# A nanobody against a metagenomic mannose-6-phosphate isomerase domain

How do you grip a site built largely from loops, where greasy side chains sit among amides, carboxylates and backbone groups? A binder has to cover the nonpolar parts without stranding the polar ones. That was the problem posed by our target, a mannose-6-phosphate isomerase type II C-terminal domain-containing protein from metagenomes. The structures were computed, and so was every verdict on whether binding rose, fell or held; nothing was measured.

The target sequence: MKIVNKPWGYEKWLHEGKYVLKEIFIKKGFKTSLQYHKKKTETNYIIRGKAKLQWSIVGYEIKKKGDYFHVNPNEAHRVEALTDLLMIEASTPEVDDIVRLEDDYDRGNGRIDSEHEEDNK

The starting nanobody: QVQLQESGGGLVQAGGSLRLSCAASGSTSGIYYMGWYRQAPGKLRELVAAIYDNGVTRYADSVKGRFTISRDNAKNTVYLQMNSLKAEDTAVYYCNAILLIDKKLYPYWGQGTQVTVSS

Predicted structure:
């Protein structure tokens, strides 16, 4: 079992073969990069906690325990932990397939987001 | 550089249908994403539907099965077919386009079109 520490938490790689299974922990207040995958598809299932999920720079969904989300190739996405967040990710095996984006998503005033329970600066 | 023109809004009875259109013009090279958002009075703007440059679509849960987004590549136009309309669908609908240039995303917005669903 491989454990990869990240500045936001960790990934445990439970399986790596024809599919990849990971346990992902993200500390409250941290978020992944805004990114998309060229070929990788993935499904994430929330074990514990609450996530703010962005699909681009112009909107978000809230996900919580028992929820899941599926990411297709080319879909820009970002996960932010509103609480300590534990999830399971199943994916296809393309692990170096990430394009990280620079964006102007801090747009400021929250005009585009569908719902915020937290203060956006 | 990109101008978005929405059309197709209006007043419709509950259970009815409307089709919104959004035509993109100007420097449309690099459009990564086009989508529809809506905003009701006193509420935040929320995603309705989006279509990516590779044809992948995404829908808000509240509209799945009732709304369909599609694209005419030749016209740089996206459409939102809205069926089985409900009073809760009443809002201003905004077209959004996002350009991807040198790994940066640049959002553009239309001026919005009003959709009003009456009982």
């Amino acid at each position: 079992m491989k454990i990869v520490n990240k500045p936001w938490g960790y990934e445990k790689w439970l399986h790596e073969g024809k599919y990849v299974l990971k346990e992902i922990f993200i500390k409250k207040g941290f978020k992944t990069s805004l990114q998309y995958h060229k070929k990788k598809t993935e499904t994430n299932y929330i074990i514990r906690g609450k996530a703010k999920l962005q699909w681009s720079i112009v909107g978000y969904e809230i996900k919580k325990k028992g929820d899941y989300f599926h990411v297709n190739p080319n879909e820009a996405h970002r996960v932010e932990a509103l609480t300590d967040l534990l999830m399971i990710e199943a994916s296809t095996p393309e692990v170096d397939d990430i394009v990280r984006l620079e964006d102007d998503y801090d747009r400021g005033n929250g005009r585009i987001d569908s719902e915020h329970e937290e203060d956006n600066k | 550089q990109v101008q978005l023109q929405e059309s197709g809004g209006g007043l419709v009875q509950a259970g009815g249908s409307l089709r919104l259109s959004c035509a993109a013009s100007g420097s449309t090279s690099g459009i990564y994403y086009m989508g529809w958002y809506r905003q009701a009075p006193g509420k935040l703007r929320e995603l309705v539907a989006a279509i990516y440059d590779n044809g992948v679509t995404r829908y808000a849960d509240s509209v799945k099965g009732r709304f369909t987004i599609s694209r005419d590549n030749a016209k740089n136009t996206v459409y939102l077919q809205m069926n089985s309309l409900k009073a809760e669908d009443t809002a201003v609908y905004y077209c959004n386009a996002i350009l991807l240039i040198d790994k940066k995303l640049y959002p553009y917005w239309g001026q919005g079109t009003q959709v009003t669903v009456s009982s």

Residues were numbered sequentially along each chain, without an antibody numbering scheme. At each step, a script mutated the best design so far, which I'll call the incumbent.

## The ends of the CDR2 and CDR3 loops

We began with R58→L and I98→V. The binder's R58, in CDR2, had lain against target W55, hydrogen-bonded to the backbone of H70 and formed a salt bridge with E75. Its I98, in CDR3, had touched target V58. Introduced together, the mutations severely compromised the predicted affinity. No reliable binding pose emerged. Leucine cannot supply arginine's polar interactions, but this step alone could not apportion the blame.

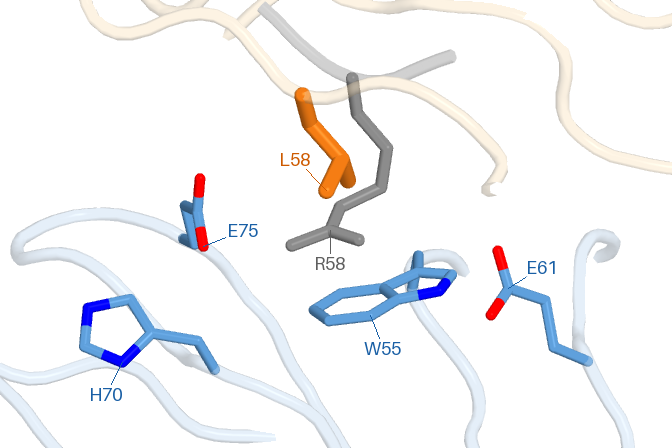
R58→L near target W55, H70 and E75, with the old side chain gray, the new one orange and target residues blue. The close-ups each come from a single predicted structure, whose polar contacts are dashed; the text follows the consensus of the predictions, so the two can differ.

Next came V56→G and L105→M. In CDR2, V56 had rested on target N72 and E75. In CDR3, L105 had touched target I57, L101 and D103, and shared a backbone hydrogen bond with E102. By the prediction, this binder should bind more avidly, and it became the incumbent. The pose shifted: G56 had no persistent contact, M105 lay on target I57 and L101, and binder P107 reached target V58. Meanwhile, binder Y52 lost its bond to the target's W55 backbone, and N54 let go of target N74. Perhaps the interface settled more comfortably, though neither mutation could claim the credit yet.

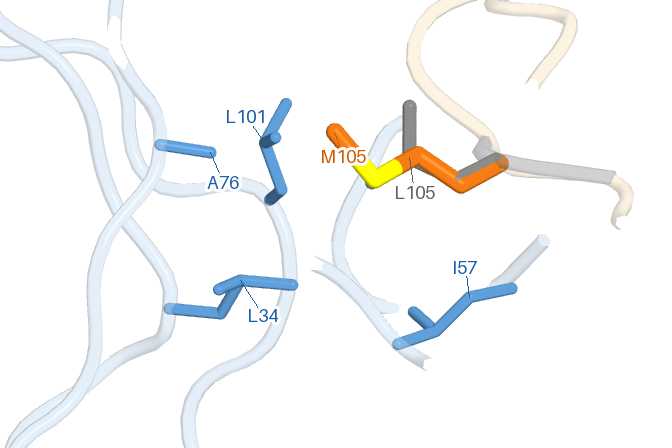
L105→M near target L34, I57, A76 and L101, with the old binder laid onto the new pose.

Then we had D53→E and K103→R. The binder's D53 had hydrogen-bonded to target N74, while its K103 had only grazed target L101. In this model, the pair appeared to leave binding no better or worse, so the incumbent stayed. E53 had no lasting contact, and R103 made a backbone-to-backbone bond with target E102. A loss and a gain may have cancelled.

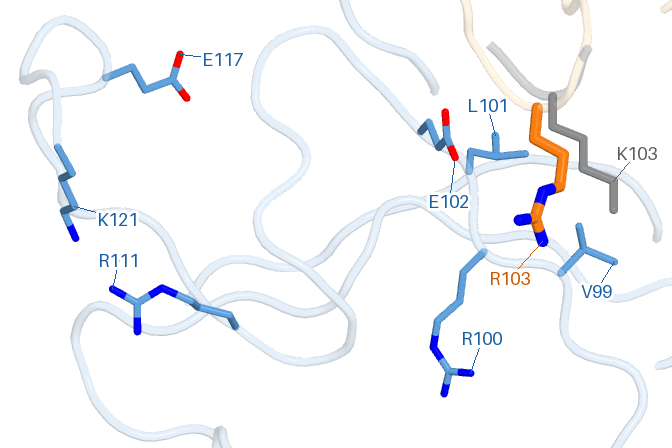
K103→R beside target R100, L101 and E102.

The following step, D53→N, changed only that hydrogen-bonding partner of target N74. It looked likely to render the binder more potent, and was carried forward. N53 kept the bond, and its neighbor N54 came back into contact with target N74. An amide has nearly the shape of a carboxylate but can also donate hydrogen bonds, which may have helped this turn settle.

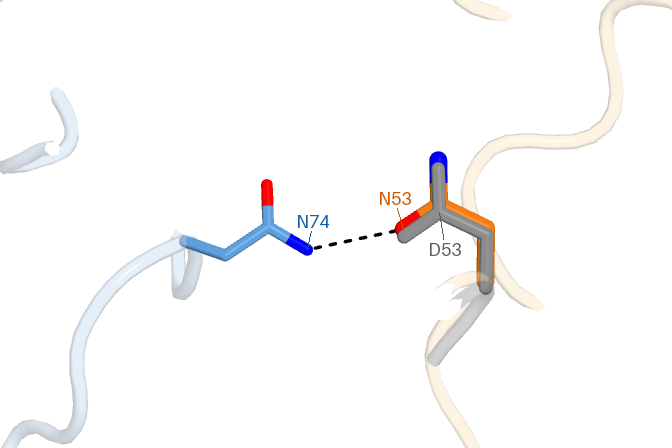
D53→N next to target N74.

Back in CDR3, I98→P and P107→L altered two residues that had touched target V58, with P107 also covering I57. The pair gave a sharply reduced predicted affinity, and no trustworthy pose. Adding one proline and removing another could have reshaped the loop, but the two effects were not separated.

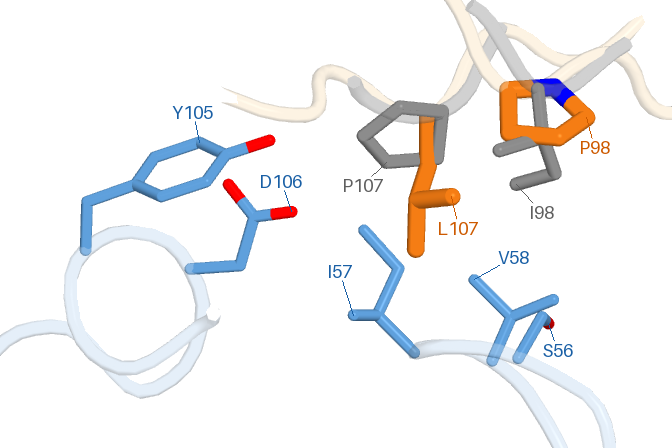
I98→P and P107→L near target S56, I57 and V58, with the variant laid onto the earlier pose.

## CDR2 and the target's H70–A76 stretch

R58→F put an aromatic ring in place of the arginine that had engaged target W55, H70 and E75. This binder was expected to bind far less avidly than the incumbent. The model could not place it with confidence. A ring might stack on tryptophan, but it offers nothing to a backbone carbonyl or a carboxylate, so packing alone was probably insufficient.

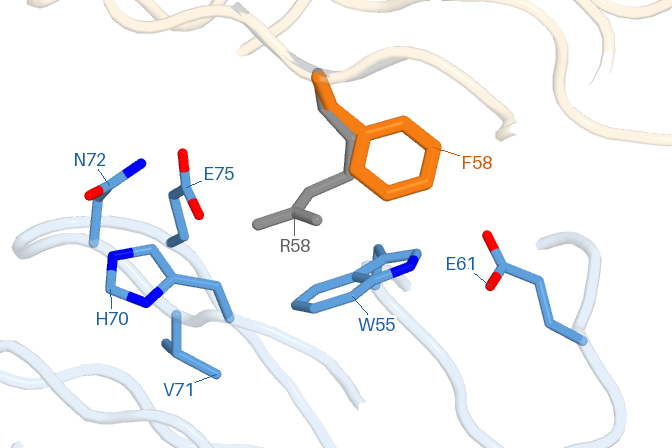
R58→F among target W55, H70 and E75, with the variant laid onto the earlier pose.

Y52→V replaced a binder tyrosine that had leaned on target E75. In the model, it left the binder much worse at binding. Valine merely brushed target P73, N74 and E75. Binder N54 found the target's P73 backbone, but over in CDR3, M105 lost a contact with target S56 and P107 lost V58. The large ring apparently helped seat the whole binder.

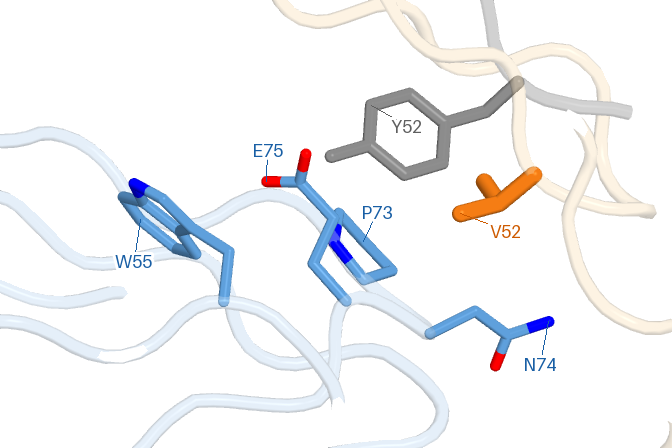
Y52→V near target W55, P73, N74 and E75.

With N54→Y, the residue in question had been lying against target N74. The mutation was predicted to make the binder less potent. Tyrosine kept that contact and added a hydrogen bond to target E75, yet binder N53 lost its bond to N74. The extra bulk may have displaced its neighbor, so a new bond came at the price of an old one.

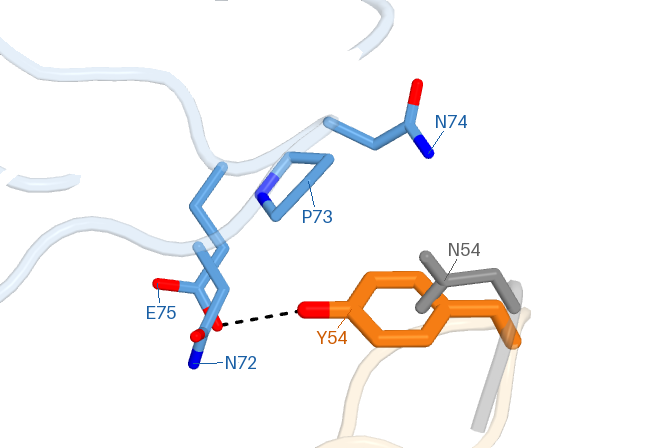
N54→Y beside target N72, P73, N74 and E75.

## CDR3 and CDR1 along the target's W55–V58 loop

Y106→P changed a CDR3 residue that had scarcely reached target I57. The computed affinity fell steeply. Proline made no stable contact, binder N54 came off target N74, and M105 traded target S56 for A76, while binder Y32 gained packing on N74. Why so much from so peripheral a residue? Proline restricts the backbone and removes its NH, so I suspect the loop's shape suffered.

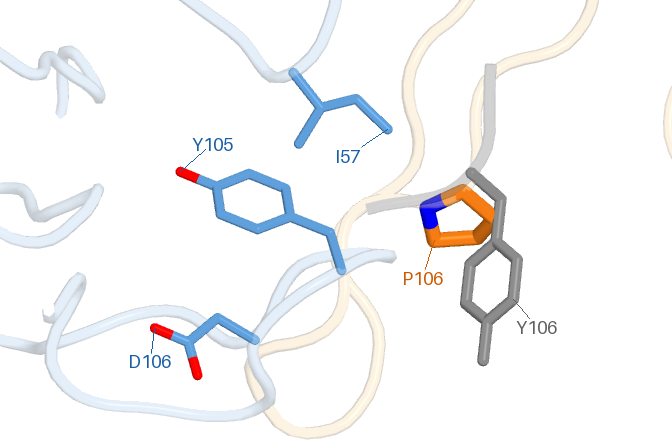
Y106→P near target I57, Y105 and D106.

Y33→I then arrived together with Y52→V. In CDR1, Y33 had only skimmed target S56, while Y52 had rested on target E75. This binder, the calculation said, should bind less avidly than the incumbent. Both new side chains made only glancing contacts, I33 with target W55 and S56, and V52 with N74 and E75. Binder N54 bonded to target E75 and the P73 backbone, and M105 reached L34, but N53 and N54 lost target N74 and P107 lost V58. The penalty was milder than for Y52→V alone, so isoleucine may have partly compensated.

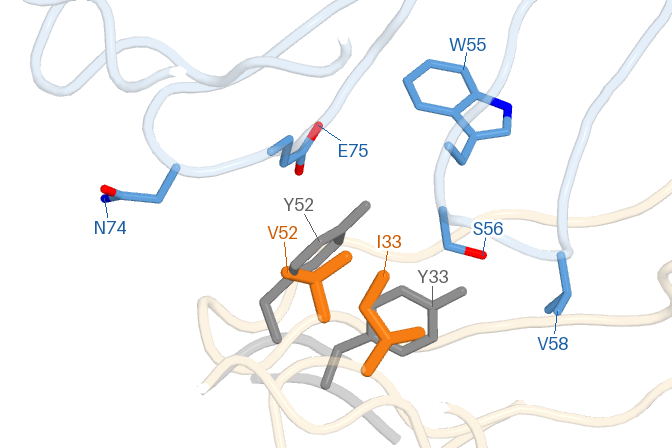
Y33→I and Y52→V near target W55, S56, N74 and E75.

M105→L restored the original residue where methionine had been touching target S56, I57 and L101. In this model, the reversal appeared to leave the binder worse at binding. Leucine kept I57 and L101 but missed S56. Methionine's longer, unbranched chain probably fitted this surface better, which suggested that it had contributed to the earlier gain with V56→G.

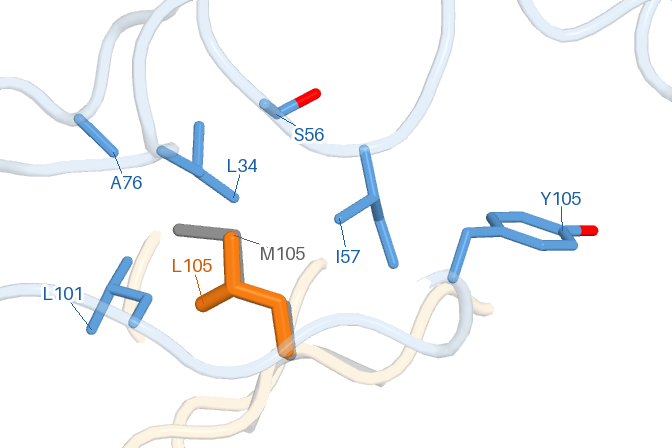
M105→L among target L34, S56, I57 and L101.

Y33→R revisited the tyrosine at the edge of target S56. The prediction was a more potent binder, and this became the incumbent. R33 hydrogen-bonded to target S56 and to the backbone of W55. A long side chain tipped with donors seemed able to reach polar groups that tyrosine and isoleucine had only approached.

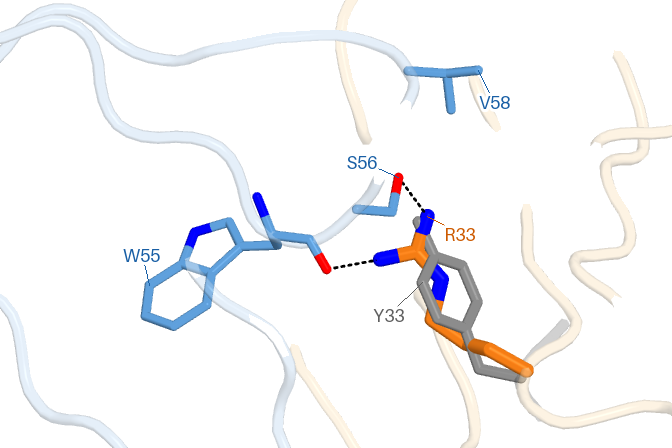
Y33→R near target W55, S56 and V58.

## Around the target's W55, H70 and E75

R58→F was tried again, now alongside R33, with the arginine at 58 still meeting target W55, H70 and E75. It gave a predicted affinity that was badly compromised, and again no dependable pose. The new CDR1 bonds evidently could not make up the loss.

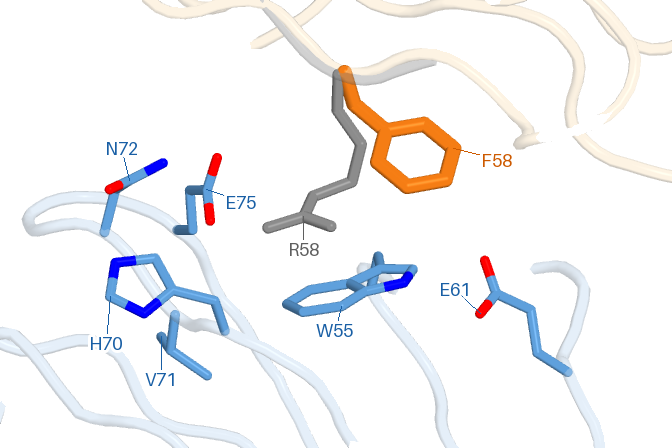
R58→F by target W55, H70 and E75, with the variant laid onto the earlier pose.

R58→K kept a positive charge where arginine had bridged to target E75 and touched W55 and H70. This binder was predicted to bind much less avidly, and it found no convincing pose. So charge alone seemed inadequate. Arginine's flat guanidinium can lie on a ring while donating hydrogen bonds in several directions, something lysine does poorly.

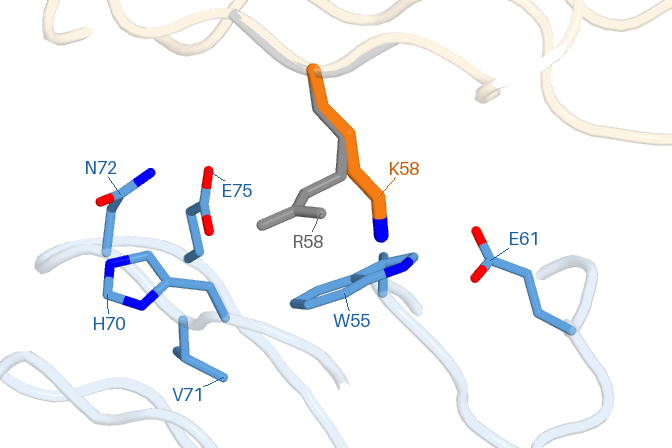
R58→K by target W55, H70 and E75, with the variant laid onto the earlier pose.

R58→I set a branched hydrocarbon in place of the arginine making those same contacts. In the model, it left the binder far worse at binding, with its placement unresolved. Like every substitute tried here, isoleucine presumably lacked arginine's combination of reach, flatness and donors.

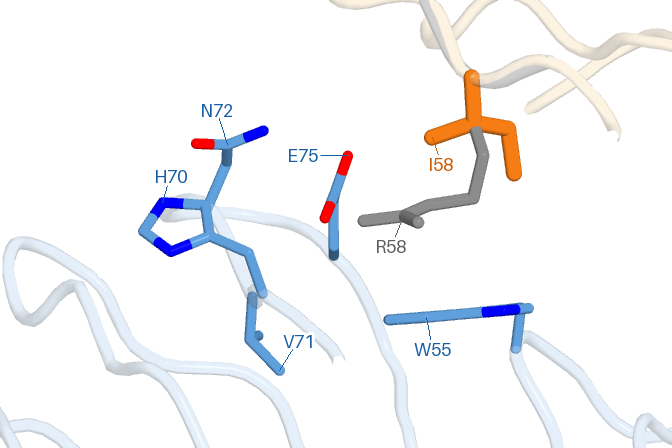
R58→I by target W55, H70 and E75, with the variant laid onto the earlier pose.

## The target's N74–A76 and I57

N53→D and N54→D changed two binder amides that by then both hydrogen-bonded to target N74, with N54 also packed against it. The pair was expected to leave the binder about equally potent, and was not kept. Both aspartates preserved those contacts. Size and hydrogen bonding may therefore have mattered more than charge, and the contacts did not explain why D53→N had helped earlier.

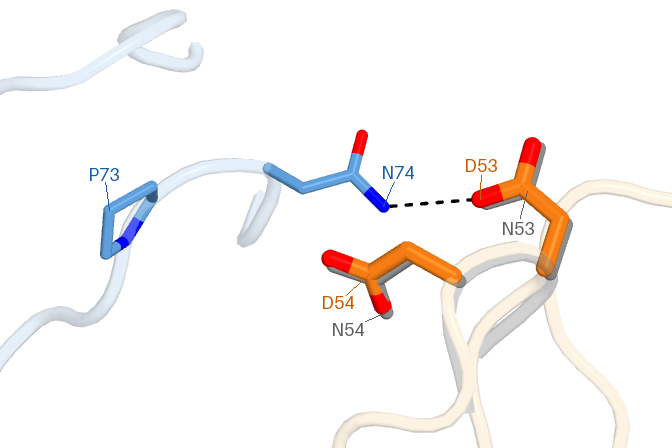
N53→D and N54→D beside target P73 and N74.

Y32→S and Y52→T exchanged two rings for small alcohols. The binder's Y32 had lain on target A76 and hydrogen-bonded to the backbones of N74 and A76, while Y52 had rested on E75. Together they greatly weakened the predicted affinity, leaving no credible pose. Short side chains probably could not span the gap. Since shrinking Y52 had already been costly, Y32's share remained unknown.

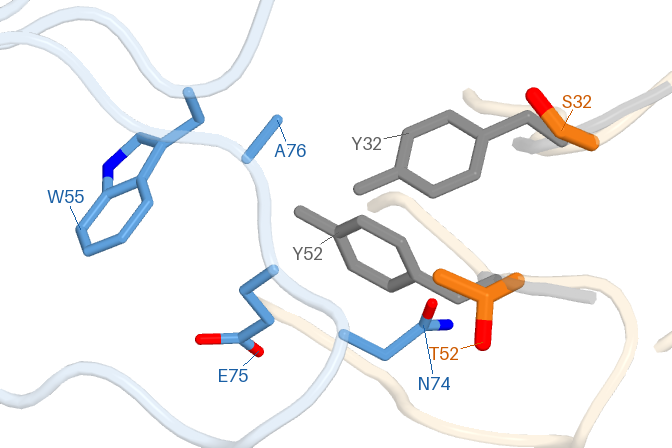
Y32→S and Y52→T near target N74, E75 and A76, with the variant laid onto the earlier pose.

Y106→F removed the hydroxyl from the binder tyrosine that had lightly touched target I57. By the calculation, this binder should bind about as avidly as the incumbent, which stayed. Phenylalanine made the same faint contact, and binder K104 picked up target E102. The hydroxyl seemed dispensable, consistent with proline's earlier problem lying in the backbone.

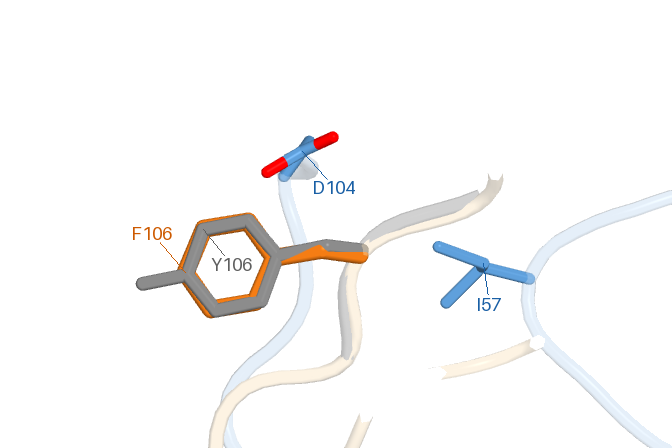
Y106→F near target I57 and D104.

## What this target wanted

The best design carried Y33→R, D53→N, V56→G and L105→M. It had a confidently modelled interface and was predicted to bind far better than the starting nanobody.

Its sequence: QVQLQESGGGLVQAGGSLRLSCAASGSTSGIYRMGWYRQAPGKLRELVAAIYNNGGTRYADSVKGRFTISRDNAKNTVYLQMNSLKAEDTAVYYCNAILLIDKKMYPYWGQGTQVTVSS

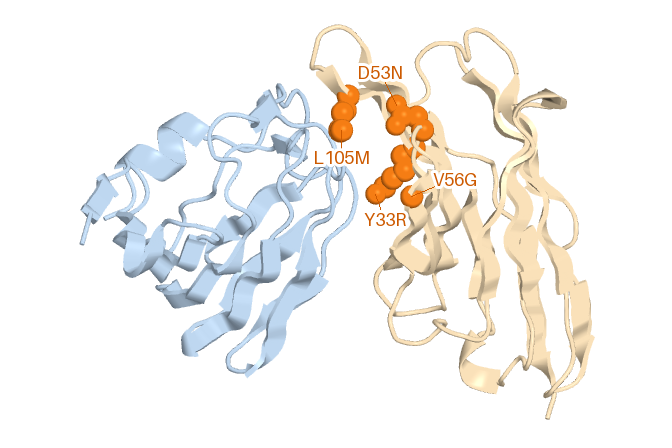
The whole final complex, with the target pale blue, the binder pale orange and side chains that differ from the start as orange spheres.

Above all, the predictions favored arginine at binder position 58, engaging target W55, H70 and E75 at once. They favored the large tyrosine at 52 against target E75, and arginine at 33, bonding to target S56 and the W55 backbone. Binder positions 53 and 54 suited compact polar partners for target N74, either paired asparagines or paired aspartates. Glycine at 56 was retained, but never tested alone.

On the nonpolar side, the predictions preferred methionine to leucine at binder 105, over target I57 and L101. Binder P107 and the framework's Y37 and W109 gathered around target V58, I98 rested on target S56, and Y32 held the target's N74–A76 backbone, although none of these was varied in isolation. At binder 106, either tyrosine or phenylalanine served.

What the predictions argued against was replacing the binder's R58, even with lysine, shrinking Y52, crowding position 54 with a ring, or putting proline at 106.